Researcher: How can a small helical protein cover exposed hydrophobic side chains on a set of strands while accommodating the polar groups and loops around them? That is the problem at this site on a metal-binding protein from Cyanophyceae.

The target sequence is: MSKHILFVCKSCNSVHSDGIDYEKAEGTVLLNQLLNLYQNWSHQDELDIHPIGCLWTCSRPCSVAFSGTNKATYLFTKVPAAAAAALLQFSQLYLASKDGNIPWKQFPEVLQSAEVAKIPSV

The starting minibinder, 65 residues long, is: SAAGVLRVILNVLEEARQTSSPILRRQINRVALALKVMYEANPGRPDTPEIRALVRELERRLRQQ

Modeller: Every structure and outcome here is computed, with each effect judged from a predicted interface and nothing measured in a lab. Each candidate is compared with the baseline, meaning the best design so far.

Researcher: What happens with Met38Phe and Thr48Lys together in the binder?

Modeller: Computed binding stays about level, so the starting design remains the baseline. Met38, on the second helix, lies against the target's Leu75, Thr77 and Glu115 through Ala117. Phenylalanine leaves that patch for the target's Arg60, perhaps an even trade. Position 48, in a binder loop, makes no lasting contact as either residue.

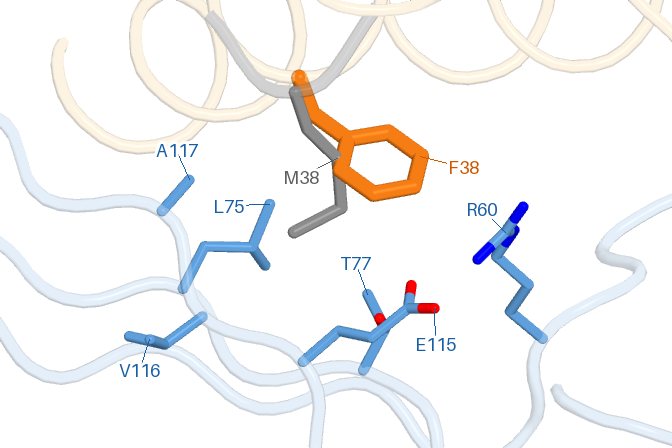
Met38Phe, with the old side chain gray, the new one orange, and target residues including Arg60, Leu75 and Val116 blue. Throughout, dashed lines are the polar contacts of just the one model drawn; the text counts only contacts that most of the models share.

Researcher: And Val37Phe, next door?

Modeller: It makes no real difference to computed binding and is not kept. Valine and phenylalanine both rest on the target's Ile119, so the larger ring finds no additional partner.

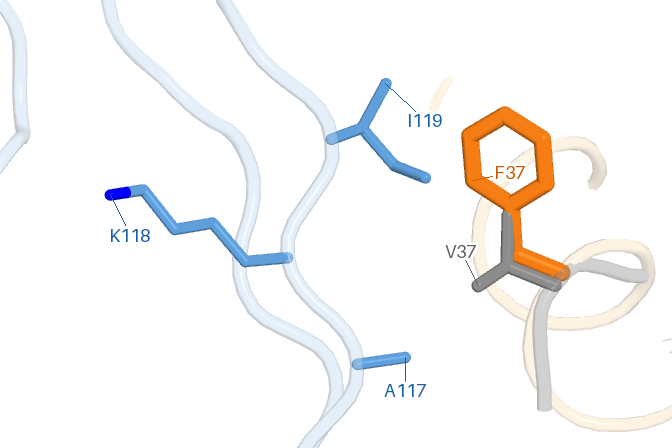
Val37Phe beside the target's Ala117, Lys118 and Ile119.

Researcher: How does Val12Trp with Arg30Leu fare?

Modeller: Computed binding goes down. Val12, on the first helix, only grazes the target's Cys54 and Leu55. Arg30, on the second, hydrogen-bonds to the target's Thr73 and the backbone of Ile119 and Pro120. This candidate cannot be placed reliably on the target, so its new contacts are unknown, and this pair alone cannot show which substitution is responsible.

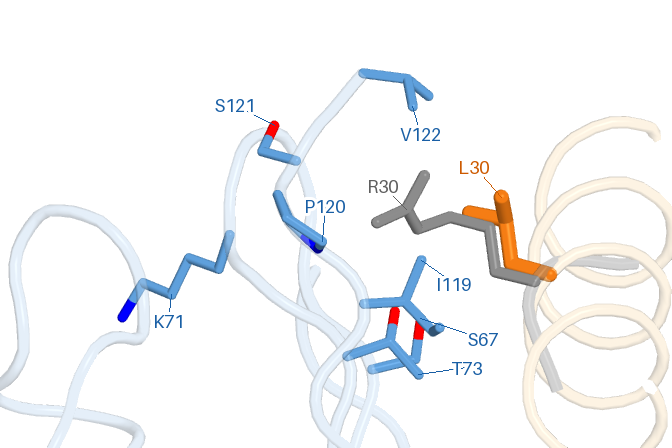
Arg30Leu near the target's Thr73, Ile119 and Pro120.

Researcher: What about Ile28Tyr with Ala34Gly?

Modeller: That pair sends computed binding sharply down. In the baseline's second helix, Ile28 touches the target's Phe7, while Ala34 sits against its Leu75 and Ile119. No dependable arrangement emerges for the candidate. Tyrosine may crowd Phe7, and glycine may loosen the helix, but the two effects are not separated here.

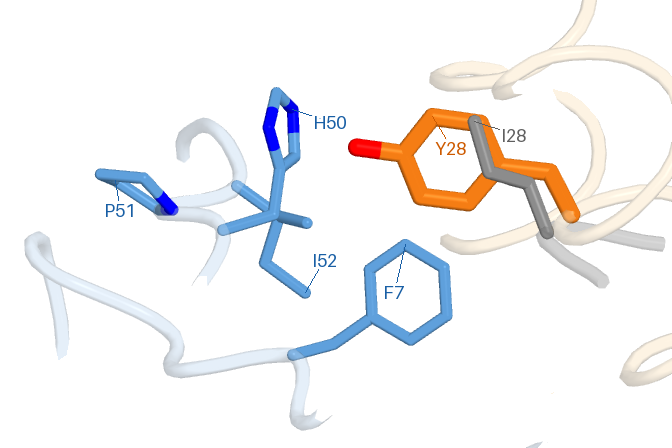
Ile28Tyr with the target's Phe7, His50 and Ile52.

Researcher: What do Glu15Ile and Arg30Gln do?

Modeller: They leave computed binding roughly where it is, and the baseline stands. On the first helix, isoleucine meets the target's Ile52 as glutamate does. Gln30 still touches the target's Thr73 but lacks arginine's hydrogen bonds and its contact with Ile119, and the binder's Leu24 loses the target's His50. Those hydrogen bonds seem dispensable, unless the isoleucine compensates.

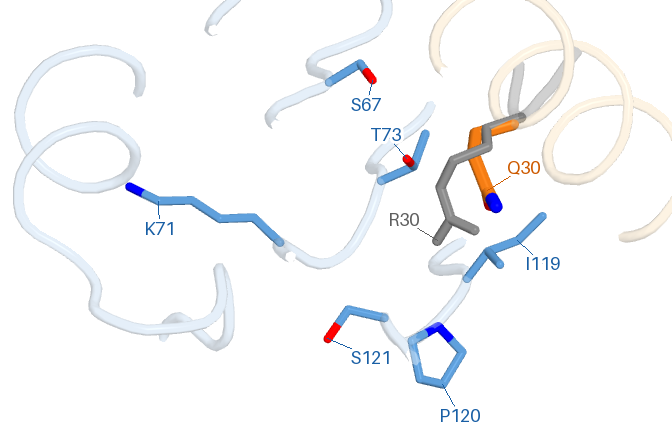
Arg30Gln among the target's Thr73, Ile119 and Pro120.

Researcher: And Gln27Ala?

Modeller: Computed binding goes up by a large margin, making this the new baseline. Gln27, on the second helix, hydrogen-bonds to the backbone of the target's Lys3 and touches Ile5, Phe7 and Ser67. Alanine retains only Phe7. Lost contacts do not themselves explain a gain, but a methyl group may let the helix settle more comfortably while avoiding the cost of burying an amide.

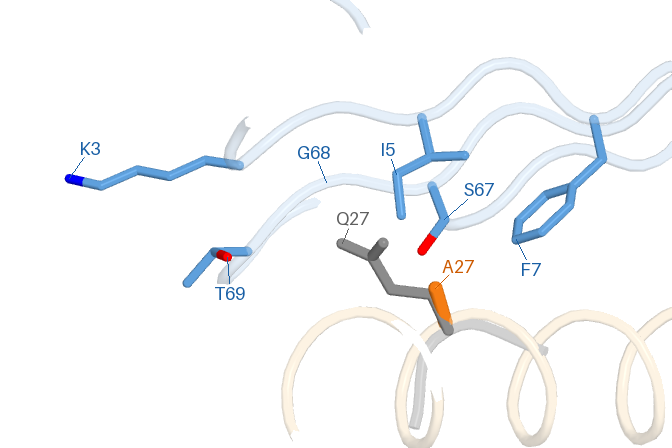
Gln27Ala facing the target's Lys3, Ile5, Phe7 and Ser67.

Researcher: From that baseline, what does Ala27Leu give?

Modeller: Computed binding goes down steeply. Where alanine touches just the target's Phe7, leucine also reaches Ile5, Ser67 and Gly68. Meanwhile, the binder's Ile23 and Leu24 lose the target's Met1. Since leucine is nonpolar, bulk is the likely trouble: it may prop this end of the helix away from the surface.

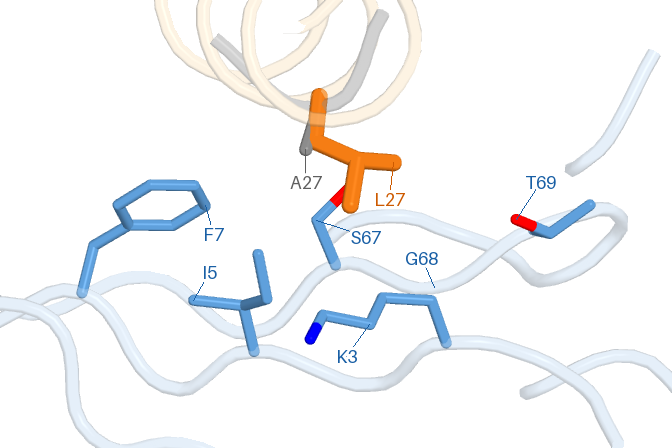
Ala27Leu with the target's Ile5, Phe7, Ser67 and Gly68.

Researcher: How about Arg30Ser?

Modeller: With serine, computed binding goes down, so arginine stays. Serine hydrogen-bonds to the target's Ser67 and Thr73 but no longer reaches Ile119 or Pro120. Farther off, the target's Trp56 gains the binder's Val8 and loses its Leu35 and Met38. The short side chain may cover too little surface, letting the binder shift.

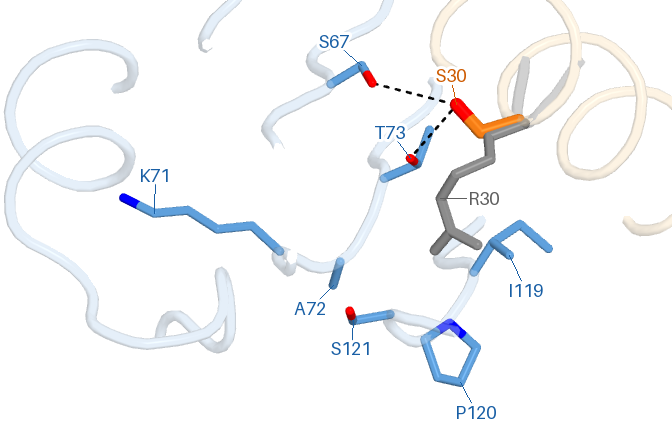
Arg30Ser near the target's Ser67, Thr73 and Ile119.

Researcher: What comes of combining Ala27Ser and Val31Gln?

Modeller: Computed binding goes far down. The binder's Ala27 and Val31, a helical turn apart, both touch the target's Phe7, and Val31 also meets Ala65. The candidate's placement is too uncertain to assign contacts. Putting polar groups against this nonpolar patch is plausibly costly, though neither substitution can be singled out.

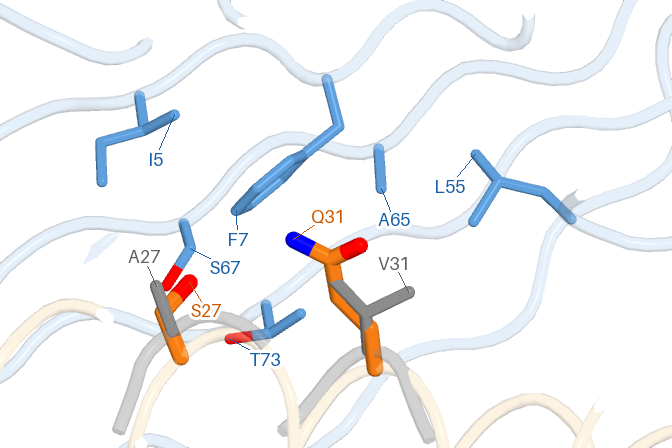
Val31Gln and Ala27Ser, laid onto the earlier design's pose, with the target's Phe7, Ala65 and Ser67.

Researcher: What does Ala34Gly do by itself?

Modeller: It takes computed binding a long way down. Alanine's methyl rests on the target's Leu75 and Ile119, which glycine scarcely reaches. The binder's Val5 and Leu35 also lose the target's Trp56, and its Ile23 loses the target's Met1. Both the missing methyl and a more flexible helix could contribute. This substitution might suffice to explain the earlier result with Ile28Tyr, leaving tyrosine's own effect unknown.

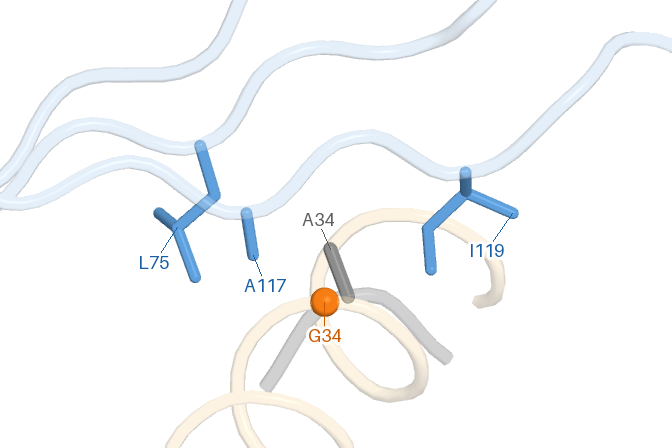
Ala34Gly opposite the target's Leu75, Ala117 and Ile119.

Researcher: And Ala27Tyr?

Modeller: Computed binding goes down heavily. Beyond alanine's contact with the target's Phe7, tyrosine touches Ile5, Ser67, Gly68 and Thr69, and hydrogen-bonds to Thr69 and the Lys3 backbone. As with glutamine and leucine, extra contacts accompany a poorer prediction, suggesting that there is little room here.

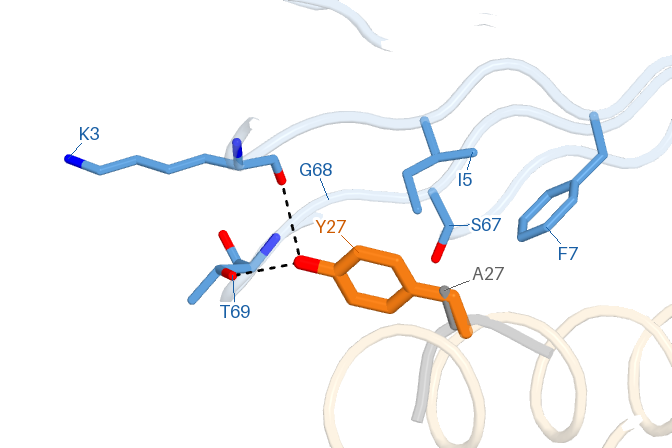
Ala27Tyr among the target's Lys3, Phe7, Ser67 and Thr69.

Researcher: What is the effect of Leu33Phe?

Modeller: Here computed binding goes down greatly. Either side chain reaches from the second helix to the target's Ile119. With phenylalanine, however, the binder's Arg30 stops resting on Ile119 and gains a hydrogen bond to the backbone of the target's Lys71. The ring may displace its neighbour, but these modest changes do not fully explain so large a loss.

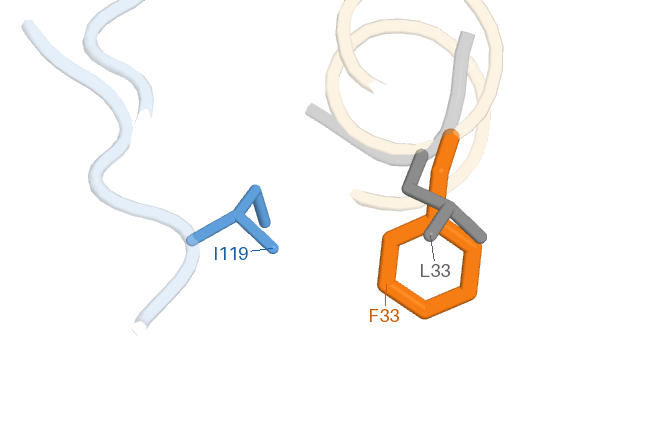
Leu33Phe beside the target's Ile119.

Researcher: How do Ala27Arg and Ala34Val fare together?

Modeller: Computed binding goes down severely, and both alanines stay. Ala27 faces the target's Phe7, and Ala34 its Leu75 and Ile119, but their replacements yield no trustworthy complex. Arginine fits the pattern of excess bulk at position 27. Whether valine alone would be tolerated at 34 remains open.

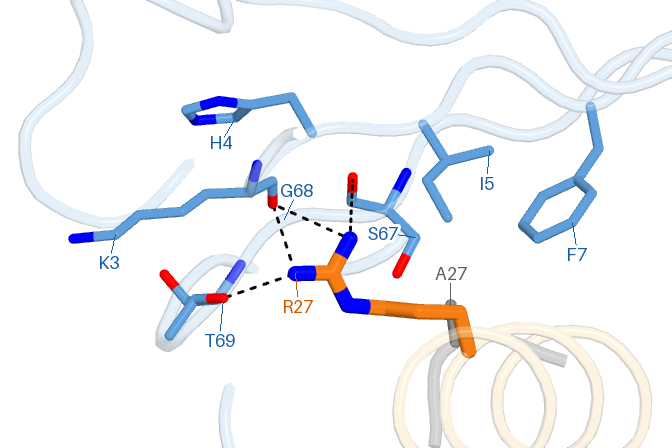
Ala27Arg with the target's Lys3, Ile5, Phe7 and Ser67.

Researcher: What about Glu15Ala?

Modeller: Computed binding holds about steady, and glutamate is retained. Alanine gives up the contact with the target's Ile52 and finds no stable replacement, so that contact probably contributes little.

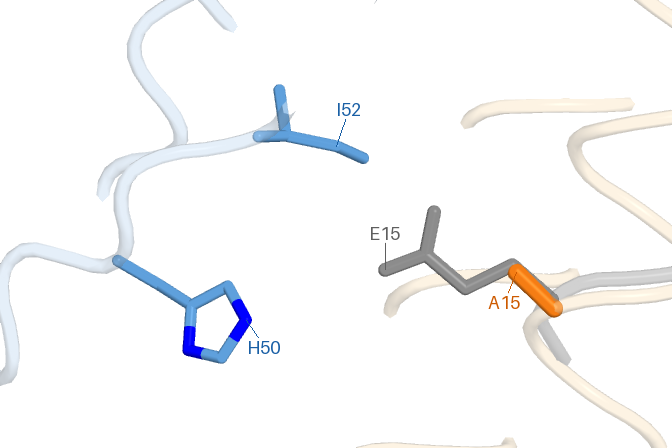
Glu15Ala near the target's His50 and Ile52.

Researcher: And Arg30Leu on its own?

Modeller: There is little change in computed binding, so the baseline keeps arginine. Leucine lies against the target's Thr73 without arginine's hydrogen bonds or its reach to Ile119. Alongside glutamine and serine, this suggests that adequate coverage near Thr73 matters more than hydrogen bonding. It also points to Val12Trp as the likelier cause of that earlier pair's loss, although the baseline differs.

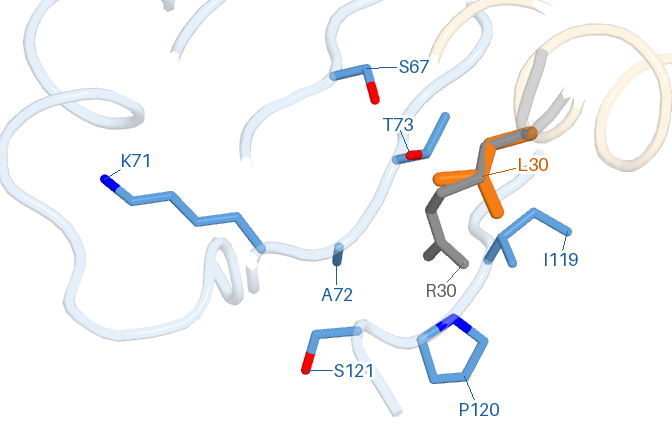
Arg30Leu alongside the target's Thr73, Ile119 and Ser121.

Researcher: What happens with Val5Gln and Ile28Leu?

Modeller: Computed binding goes up, and both are carried into the baseline. Position 5, on the first helix, still touches the target's Trp56, and position 28 still touches its Phe7. The binder's Glu15 trades the target's Ile52 for a hydrogen bond to His50, while the binder's Val37 loses the target's Ile119. Leucine may fit the aromatic ring better, or glutamine may suit the loop around Trp56, but the credit cannot be divided.

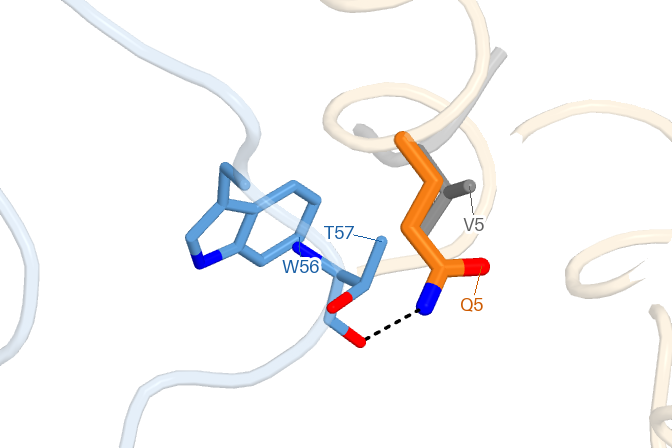
Val5Gln beside the target's Trp56 and Thr57.

Researcher: How does Arg30Trp compare with that baseline?

Modeller: It drives computed binding far down. Tryptophan still touches the target's Thr73 and Ile119, but loses Ser121 and all of arginine's hydrogen bonds. Ile119 also regains the binder's Val37 while losing its Ala34. Because leucine manages without those bonds, the likelier cause is a broad, rigid ring disturbing the helix's fit.

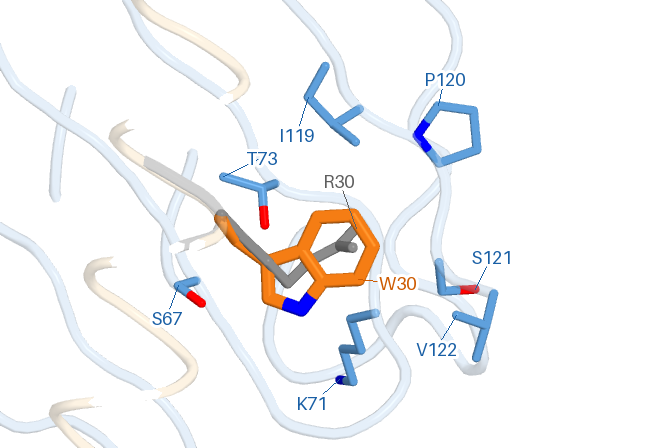
Arg30Trp among the target's Thr73, Ile119, Pro120 and Ser121.

Researcher: And Leu35Met?

Modeller: With methionine, computed binding goes up, and the substitution is kept. Both residues reach from the second helix to the target's Leu55 and Leu75. Elsewhere, the binder's Gln5 gains hydrogen bonds to the target's Thr57 and Leu55 backbone, the binder's Val8 reaches Thr57, and its Ala34 loses Leu75. The flexible, unbranched methionine may allow the first helix to sit better against that target loop.

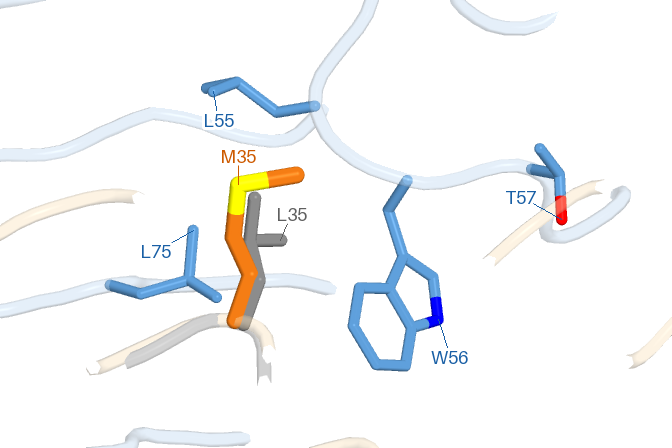
Leu35Met with the target's Leu55, Trp56, Thr57 and Leu75.

Researcher: Which candidate ranks highest overall?

Modeller: The one carrying Val5Gln, Gln27Ala, Ile28Leu and Leu35Met. Its computed binding is far above the starting design's, and its interface is predicted with confidence.

Its sequence is: SAAGQLRVILNVLEEARQTSSPILRRALNRVALAMKVMYEANPGRPDTPEIRALVRELERRLRQQ

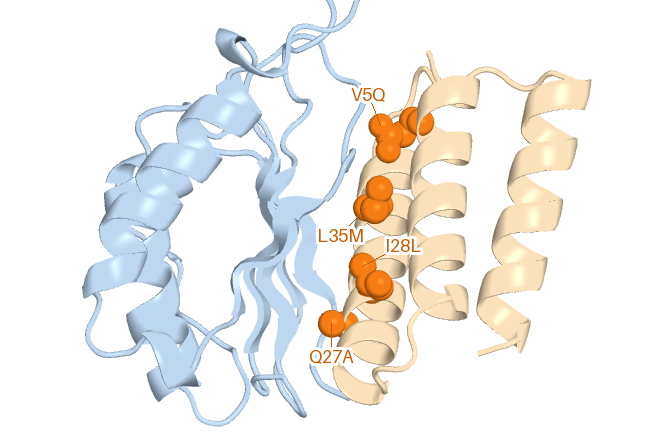
The whole final complex, with the target pale blue, the binder pale orange and side chains that differ from the start as orange spheres.

Researcher: So what does this target want from a binder?

Modeller: The predictions favor a closely fitting, largely nonpolar second helix spanning the target's Phe7, Leu75 and Ile119. The clearest preferences are for alanine at binder position 27, where larger side chains fare much worse, and for alanine over glycine at 34. In the best design, Leu28 and Val31 help cover the target's Phe7, Leu33 rests on its Ile119, and a flexible Met35 bridges its Leu55 and Leu75. From the first helix, Gln5 hydrogen-bonds to the target loop around Thr57, though its own contribution is not isolated.

Binder position 30 accepts arginine, leucine and apparently glutamine, while 15, 37 and probably 38 tolerate the replacements considered. The predictions argue against bulk at 27, serine or tryptophan at 30, phenylalanine at 33 and glycine at 34, and less certainly against tryptophan at 12 or polar side chains facing the target's Phe7. Throughout, they favor side chains that suit the available space over those that simply add contacts.